The starting design is a 66-residue minibinder, an N-terminal loop followed by two helices, set against a bacterial phosphoesterase HXTX domain-containing protein.

Target sequence: MDDRPLILTALLDEPTQTRLDDLRARHFPAGRNHLAAHLTLFHALPGDAAAELVADLSAATDRAPVTARVTGLRLLGRGVAFVLDGPELSALRRGVADRWRDRLTPQDAGRVDLHVTVQNKVAPAAARALHDDLAAGFEPWTAAVPGLALWRYDGGPWETGPRFPFTR

Starting design: MRVRFTLDDVEEFTEWQGAILLELLEKAAKSGDPADREEVADHIEWMLRALPVMWRSVLRRERRRQ

Computed backbone of the complex, before any changes:
């Protein structure tokens, strides 16, 4: 029985996903880009409760799709992320956190800041250069969020788990 | 629940939450508002709850690999 922790992400519309994946491919150091671009909501949900979690998420996504607005960039010490504002997505995430509160790690019990990392593991000067380049041409856009996704993760590769499309 | 973290997981958390902390510190310095100072304290306290758990997981993982 697979009891590895579960990561929960929000799916992104295809244009947004493709754009951010392309940035990761160009700006992560060689051999360090192991993941598609992703918007993480929870980092370590209880893997031994996967069936209950699947049922909970299926119910939570029985609703109209939501959006999130990509509002800007954040310079990290060794990378760059896009920042998003998504009140409906944040509320959906908060609902899951409330229902599962006794099973969350300290990291997941805290607030979520919606973001998608497009560069990490580089020298600070490279991060600043990318940040300034992206900021110079930045225009906010609205990303559709067509659903949620679970992944299995215990320090190795992210393994694909169930998807939860919004069904209305 | 036993969660296993990597060094990369700790690095990503630290970079992200450190950037947020610096923004909160700048806001508190500019505003002089006690509520902004409390927000800084809350963020620090949360990081102090999360980081040791993550780091102990990394240390346990590394010992098993050796």
């Amino acid at each position: 029985m697979d009891d590895r922790p579960l990561i929960l992400t929000a799916l992104l519309d295809e244009p947004t996903q493709t754009r951010l994946d392309d940035l990761r491919a160009r700006h992560f150091p060689a051999g360090r880009n192991h993941l598609a671009a992703h918007l993480t909501l929870f980092h370590a949900l209880p893997g031994d409760a996967a069936a209950e979690l699947v049922a909970d998420l299926s119910a939570a996504t029985d609703r109209a799709p939501v959006t999130a607005r990509v509002t800007g960039l954040r310079l990290l010490g060794r990378g760059v992320a896009f920042v998003l504002d998504g009140p409906e997505l944040s509320a959906l995430r908060r609902g899951v956190a409330d229902r599962w509160r006794d099973r969350l790690t300290p990291q997941d019990a805290g607030r979520v800041d919606l973001h998608v990392t497009v560069q990490n593991k580089v020298a600070p000067a490279a991060a600043r250069a990318l940040h300034d380049d992206l900021a110079a041409g930045f225009e906010p856009w609205t990303a559709a969020v067509p659903g949620l996704a679970l992944w299995r993760y215990d320090g190795g590769p992210w393994e694909t788990g169930p998807r939860f499309p919004f069904t209305r | 629940m036993r969660v296993r973290f990597t060094l990369d997981d700790v690095e990503e958390f630290t970079e992200w939450q450190g950037a947020i902390l610096l923004e909160l510190l700048e806001k508190a310095a500019k505003s002089g508002d006690p509520a902004d100072r409390e927000e800084v304290a809350d963020h620090i306290e949360w990081m102090l709850r999360a980081l040791p758990v993550m780091w102990r997981s990394v240390l346990r993982r590394e010992r098993r690999r050796q």

The binder's loop runs past target A44, D154 and G155. Its first helix makes most of the contacts: D8, E11 and E23 form salt bridges with basic target residues, D9 hydrogen-bonds to target Y153, and W16 lies against target R74, L76 and H115. The second helix sets W46, A50 and V53 against the target's P106–G110 stretch.

All structures and binding effects described here are computed predictions, not measurements. Each design is built on, and compared with, the best one so far, called the template. Mutations always refer to the binder.

Were the binder to take on E15D, the predicted result would be essentially no change in binding. The glutamate hydrogen-bonds to target N120 and the backbone of R78. Aspartate, one carbon shorter, gives up N120 but nestles against target L76 and G77, bonding to the backbone of G77 and R78. The trade seems even, and the starting design remains the template.

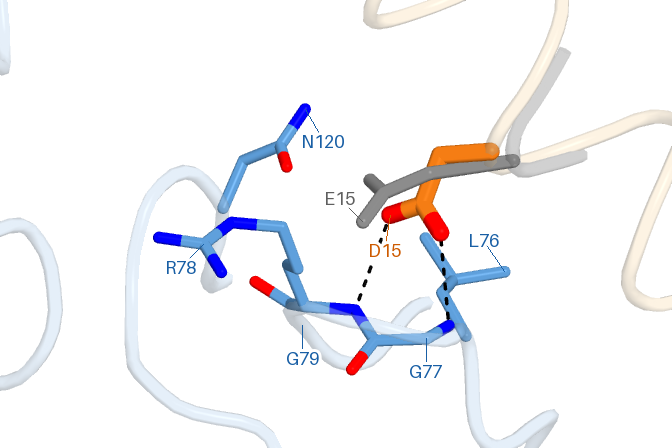
E15D near target L76, G77, R78 and N120, with the old side chain gray, the new one orange and target residues blue. Dashes in these pictures mark polar contacts in a single prediction; the description keeps to bonds found in a majority of the models.

The verdict on R2K/E15D/M54N is that it should be detrimental. The model cannot place this variant reliably, so its contacts are unknown. In the template, binder R2 and M54 only graze target P5 and Q107, respectively. Since E15D alone is tolerated, suspicion falls on the other two mutations or on the combination. None is kept.

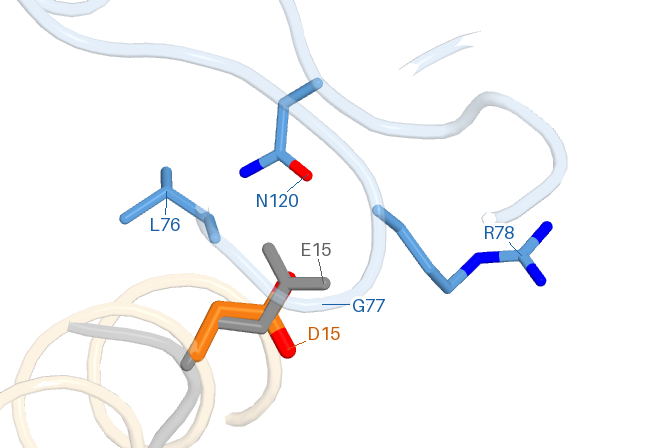
E15D with target L76, G77, R78 and N120.

In the presence of F13Y, predicted binding is enhanced. Both rings rest against target Q107, so the contacts do not explain the gain. Tyrosine's hydroxyl may simply make it a better neighbour for a polar glutamine. This design becomes the template.

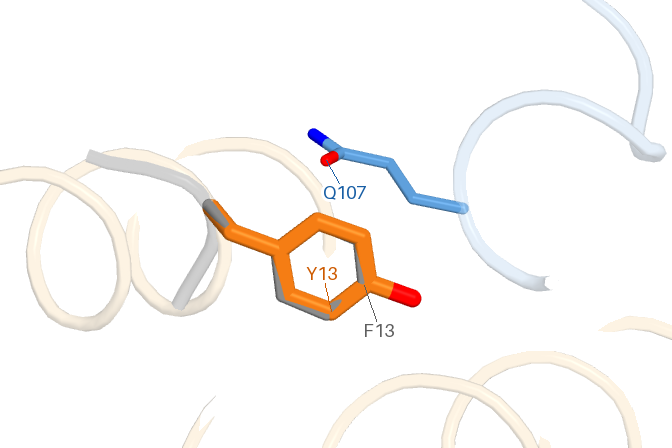
F13Y beside target Q107.

Relative to the template, D9G/Q17E/R61F is predicted to harm binding. Glycine removes the side chain that hydrogen-bonds to and packs against target Y153, while phenylalanine loses the arginine's bond to the backbone of target D154. The new E17 also brings a negative charge close to target D113. Any of these could contribute, and the template stands.

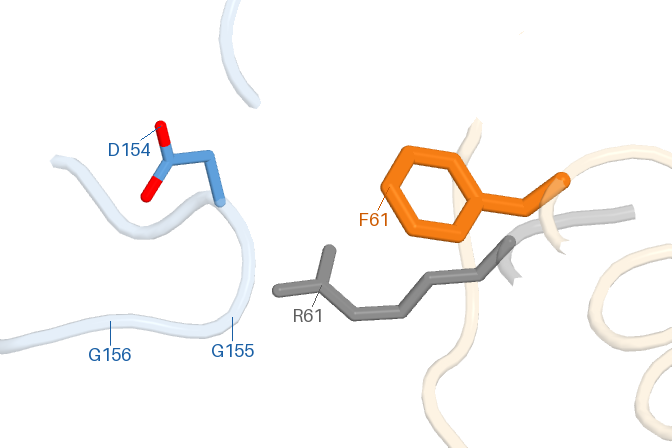
R61F with target D154, G155 and G156.

The E12D variant is expected to bind about as strongly as the template. The shorter acid preserves the salt bridge to target K121 and adds a hydrogen bond to target N120. An extra bond does not guarantee a net gain, and the mutation is set aside.

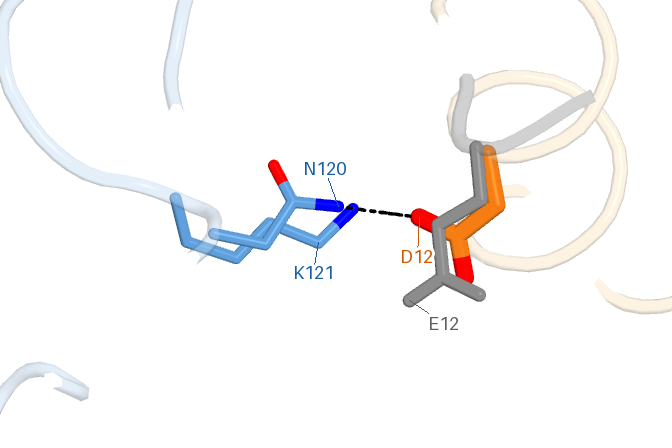
E12D beside target N120 and K121.

The F5Y/E15D/I20V variant's modelled grip on the target is tighter than before. Binder Y5 only brushes target T105 and Q107, and D15 again settles against target L76 and G77. The smaller valine at position 20 packs against target R74, whereas isoleucine leans on D113. Binder D8 also picks up a salt bridge to target R32. E15D is neutral alone, so the gain presumably involves the other mutations, and all three pass into the new template.

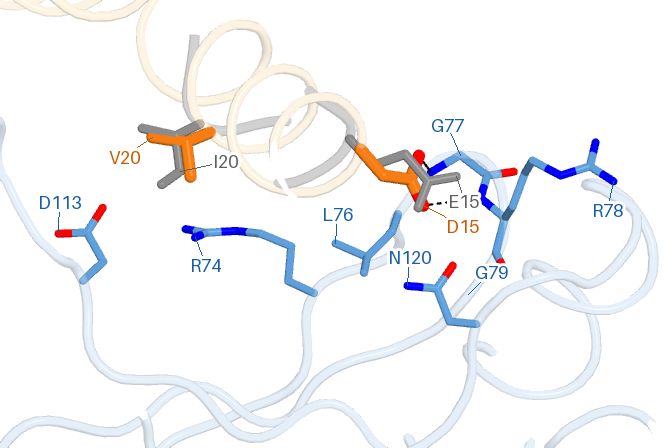
E15D and I20V among target R74, L76, G77, R78 and D113.

Adding D9N/V20A/H43I would bring a predicted loss of binding. Asparagine retains the hydrogen bond and packing with target Y153, though without aspartate's charge. Alanine is too short to keep valine's contact with target R74, and binder position 43 makes no lasting contact either way. Lost charge and lost packing are both plausible causes. The template is unchanged.

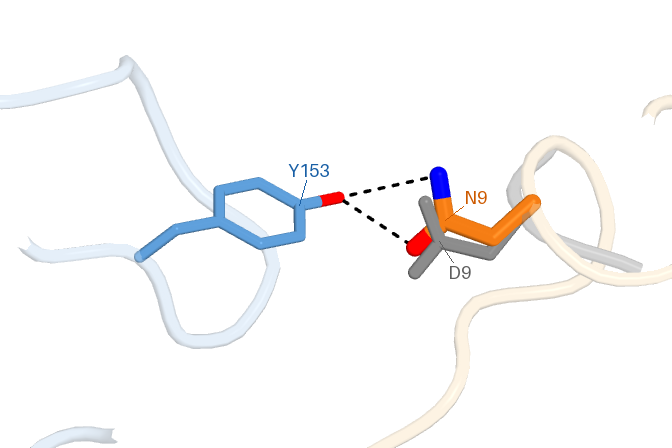
D9N beside target Y153.

T6Q/E11Q/A19G comes out as detrimental in the predictions. Binder Q6 gains a hydrogen bond to the backbone of target G155, but neutralizing E11 removes salt bridges to target R78 and K121. Glycine at 19 lacks the methyl group that sits against target R74 and L76, and it tends to loosen helices. These losses probably outweigh the new bond, and the design is dropped.

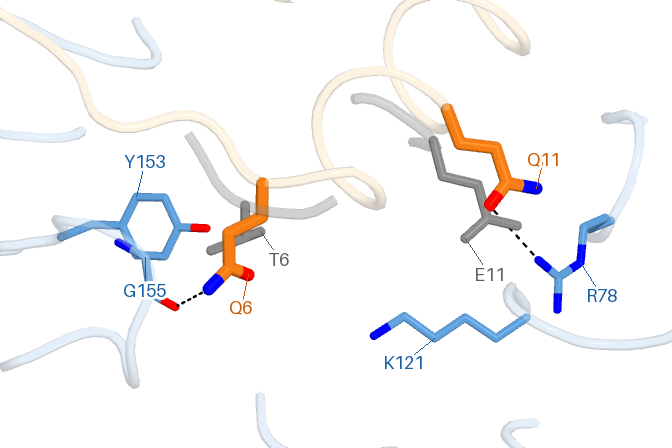
T6Q and E11Q with target R78, K121, Y153 and G155.

With Y13N present, predicted binding appears unaffected. Asparagine still packs against target Q107, although binder E11 and E12 lose their salt bridges to target K121 and E12 bonds to N120 instead. An aromatic ring thus seems dispensable at position 13, and a polar group may be what tyrosine and asparagine both offer. The template keeps Y13.

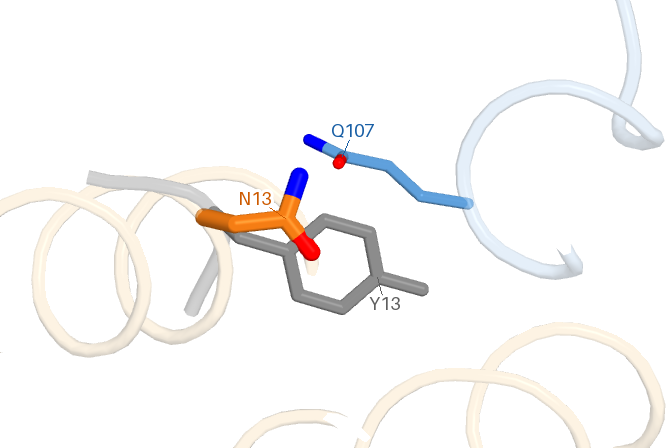
Y13N beside target Q107.

E39I is likely, by the prediction, to be neutral for binding. The glutamate's salt bridge to target R111 disappears, and isoleucine finds no regular partner. That ion pair apparently adds little, as is common where water competes for the charges. The template retains E39.

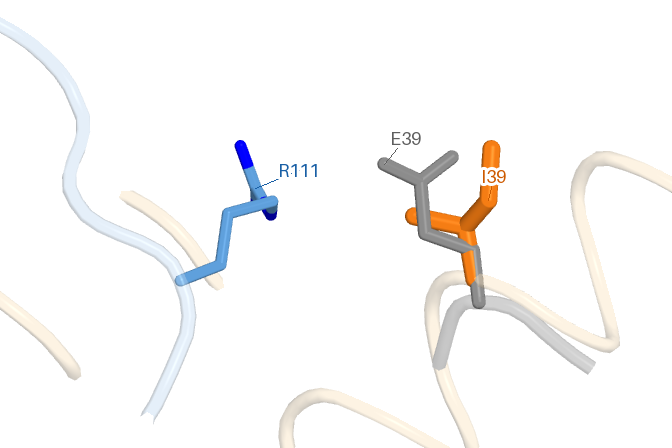
E39I near target R111.

The E12D/W16E/A41E variant is computed to bind more strongly than the template. Binder D12 engages target N120 and K121, as it does when introduced alone, and position 41 stays off the interface. Tryptophan at 16 touches target R74, L76, A81, V83 and H115, while glutamate keeps only H115. Reduced packing does not explain a gain, though an acid may suit a surface rich in basic residues, and E41 could act indirectly. No single mutation can be credited, and all three join the template.

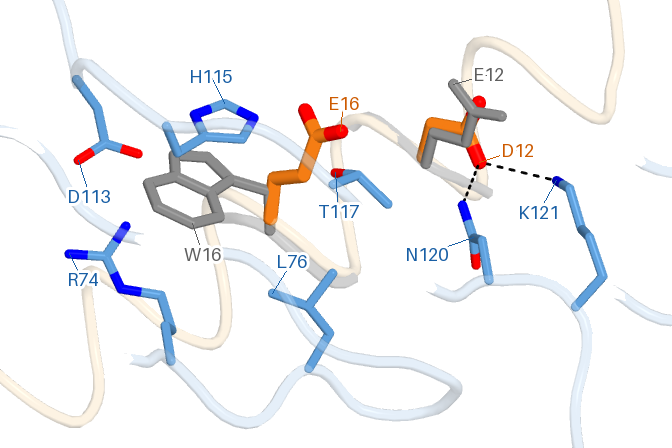
W16E and E12D with target R74, L76, H115, N120 and K121.

The predicted grip of D9I/A19S/E23I is far looser than the template's. No dependable bound structure emerges, so only the old contacts can guide us. Isoleucine can supply neither D9's hydrogen bond to target Y153 nor E23's salt bridge to target R74, and serine puts a hydroxyl where alanine meets target L76. The design is discarded.

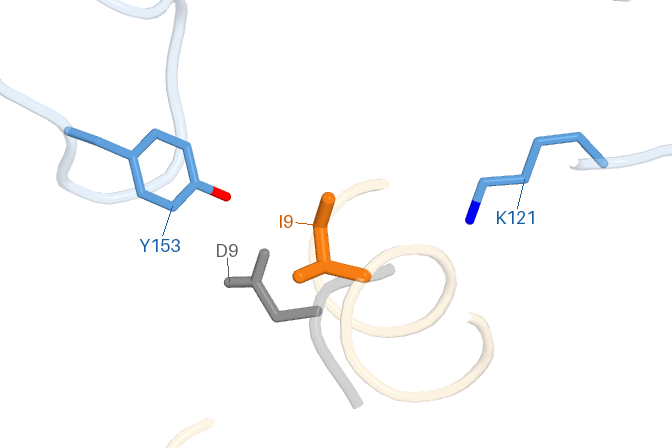
D9I near target K121 and Y153, with the variant laid onto the earlier design's pose.

If the binder took on E23S/R49E/M54W, the predicted result would be a large loss of binding. Serine cannot reach target R74, and binder V20 loses its contact with that arginine too. The bulky W54 only skims target Q107, where methionine packs. Position 49 hardly meets target P106 either way, but reversing its charge could matter indirectly. Losing hold of R74 is a plausible contributor, and the template stays.

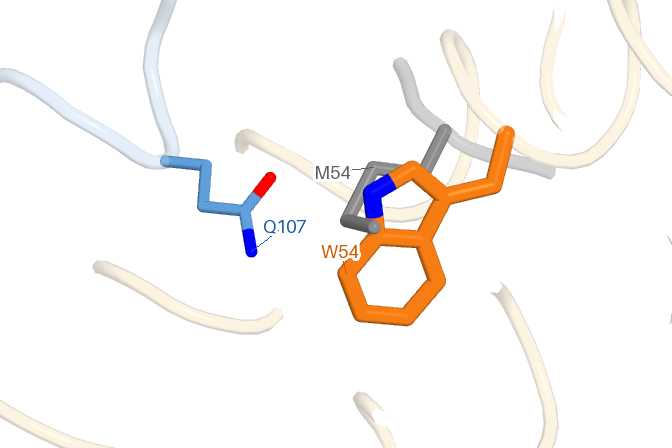
M54W beside target Q107.

For V3A/E16K/V20D, the computed verdict is detrimental. Two new salt bridges form, from binder K16 to target D113 and from binder D20 to target R74, yet D20 also sits near the like charge of D113. Alanine loses most of valine's packing on target P5 and A44, and binder W46 loses its hydrogen bonds to the target backbone. The new ion pairs seem unable to cover these costs, so nothing carries forward.

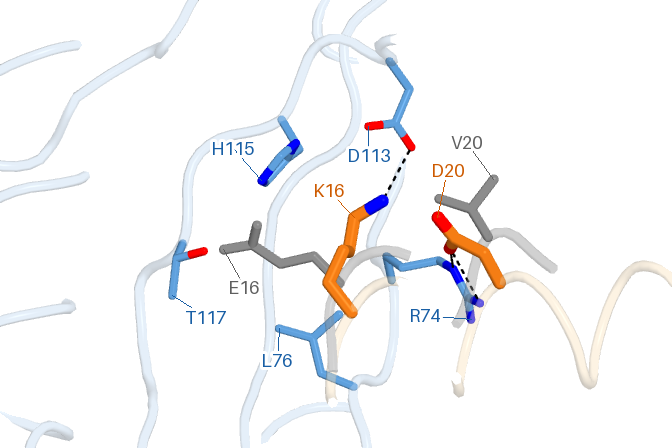
E16K and V20D among target R74, L76, D113 and H115.

In the presence of V53F, modelled binding is about the same. The larger ring keeps valine's contact with target P106 and extends to T105. There appears to be room here, but little reward for filling it. Valine stays in the template.

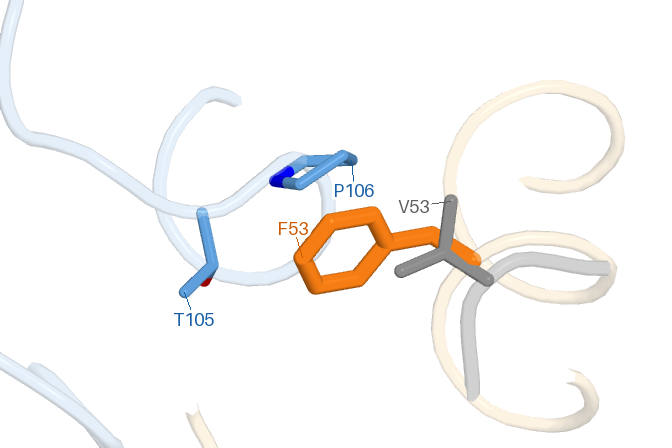
V53F against target T105 and P106.

R4Q/Y13I/E23H is predicted to be strongly detrimental relative to the template. Glutamine forfeits the arginine's salt bridge to target D154, isoleucine makes only glancing contact with target Q107, and histidine fails to engage target R74. Salt bridges vanish at two well-separated sites, which may explain the size of the drop. The template holds.

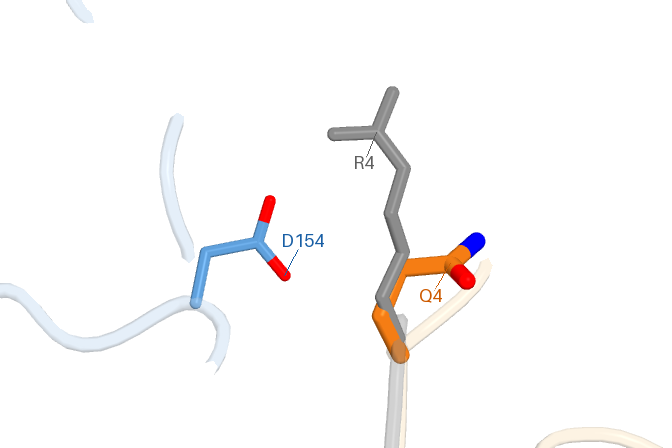
R4Q beside target D154.

The E16I/R49D/A50N variant is expected to bind far less strongly than the template. Isoleucine adds packing on target L76 to the H115 contact, but gives up the negative charge. Binder D49 drifts clear of the target, and N50 sets a polar amide against target P106. Nearby, binder W46 loses its bond to the backbone of target Q107. A disturbed second helix is one possible cause, and the design is not adopted.

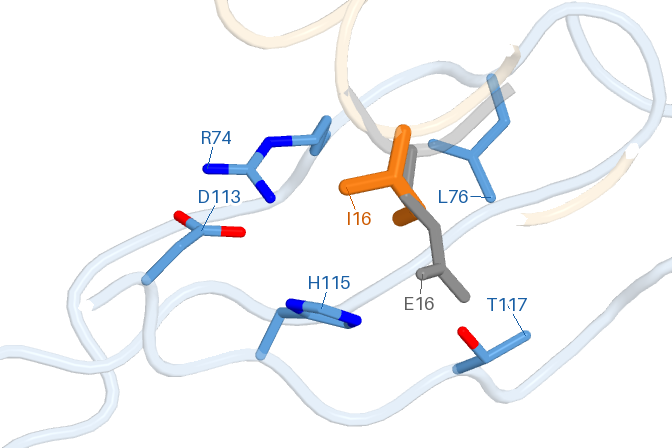
E16I among target R74, L76, D113 and H115.

The best design overall carries F5Y/E12D/F13Y/E15D/W16E/I20V/A41E. It is predicted to bind far better than the starting design, with a confidently modelled interface.

Final design: MRVRYTLDDVEDYTDEQGAVLLELLEKAAKSGDPADREEVEDHIEWMLRALPVMWRSVLRRERRRQ

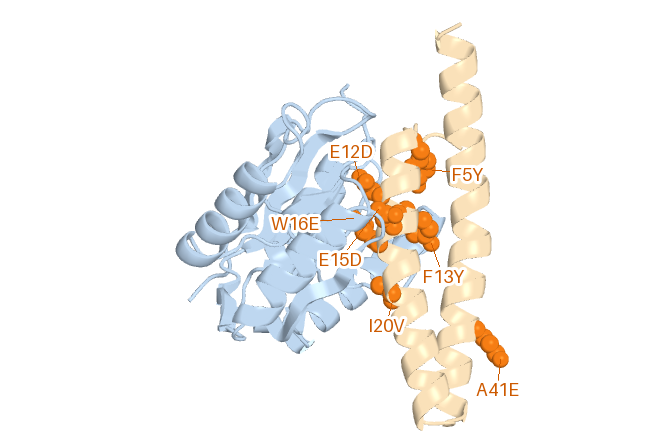
The whole final complex, with the target pale blue, the binder pale orange and side chains that differ from the start as orange spheres.

What the predictions favor for this target is an acidic first helix with compact nonpolar contacts. Binder D8 and D12 pair with target K121, D9 bonds to Y153, D15 holds the backbone of R78, and E16 lies against H115. Target R74 takes a salt bridge from binder E23 and packing from A19 and V20. Every design that replaces D9 is predicted to bind worse, and every one that replaces E23 far worse, though always alongside other mutations.

Elsewhere, the favored design keeps binder V3 against target P5 and A44, and R4 paired with target D154. The target's P106–G110 stretch takes a polar side chain at binder position 13, backbone hydrogen bonds from W46, and nonpolar packing from A50, V53 and M54. Positions 39 and 53 each tolerate a substitution, and an acid of either length serves at 12 or 15.

On the evidence of combined mutations, the predictions argue against removing the acids at binder positions 9 and 23, putting an acid at 49, shrinking A19 or V20, or adding negative charge next to target D113. They also caution against chasing contacts for their own sake, since added packing or a new salt bridge often brings no predicted gain.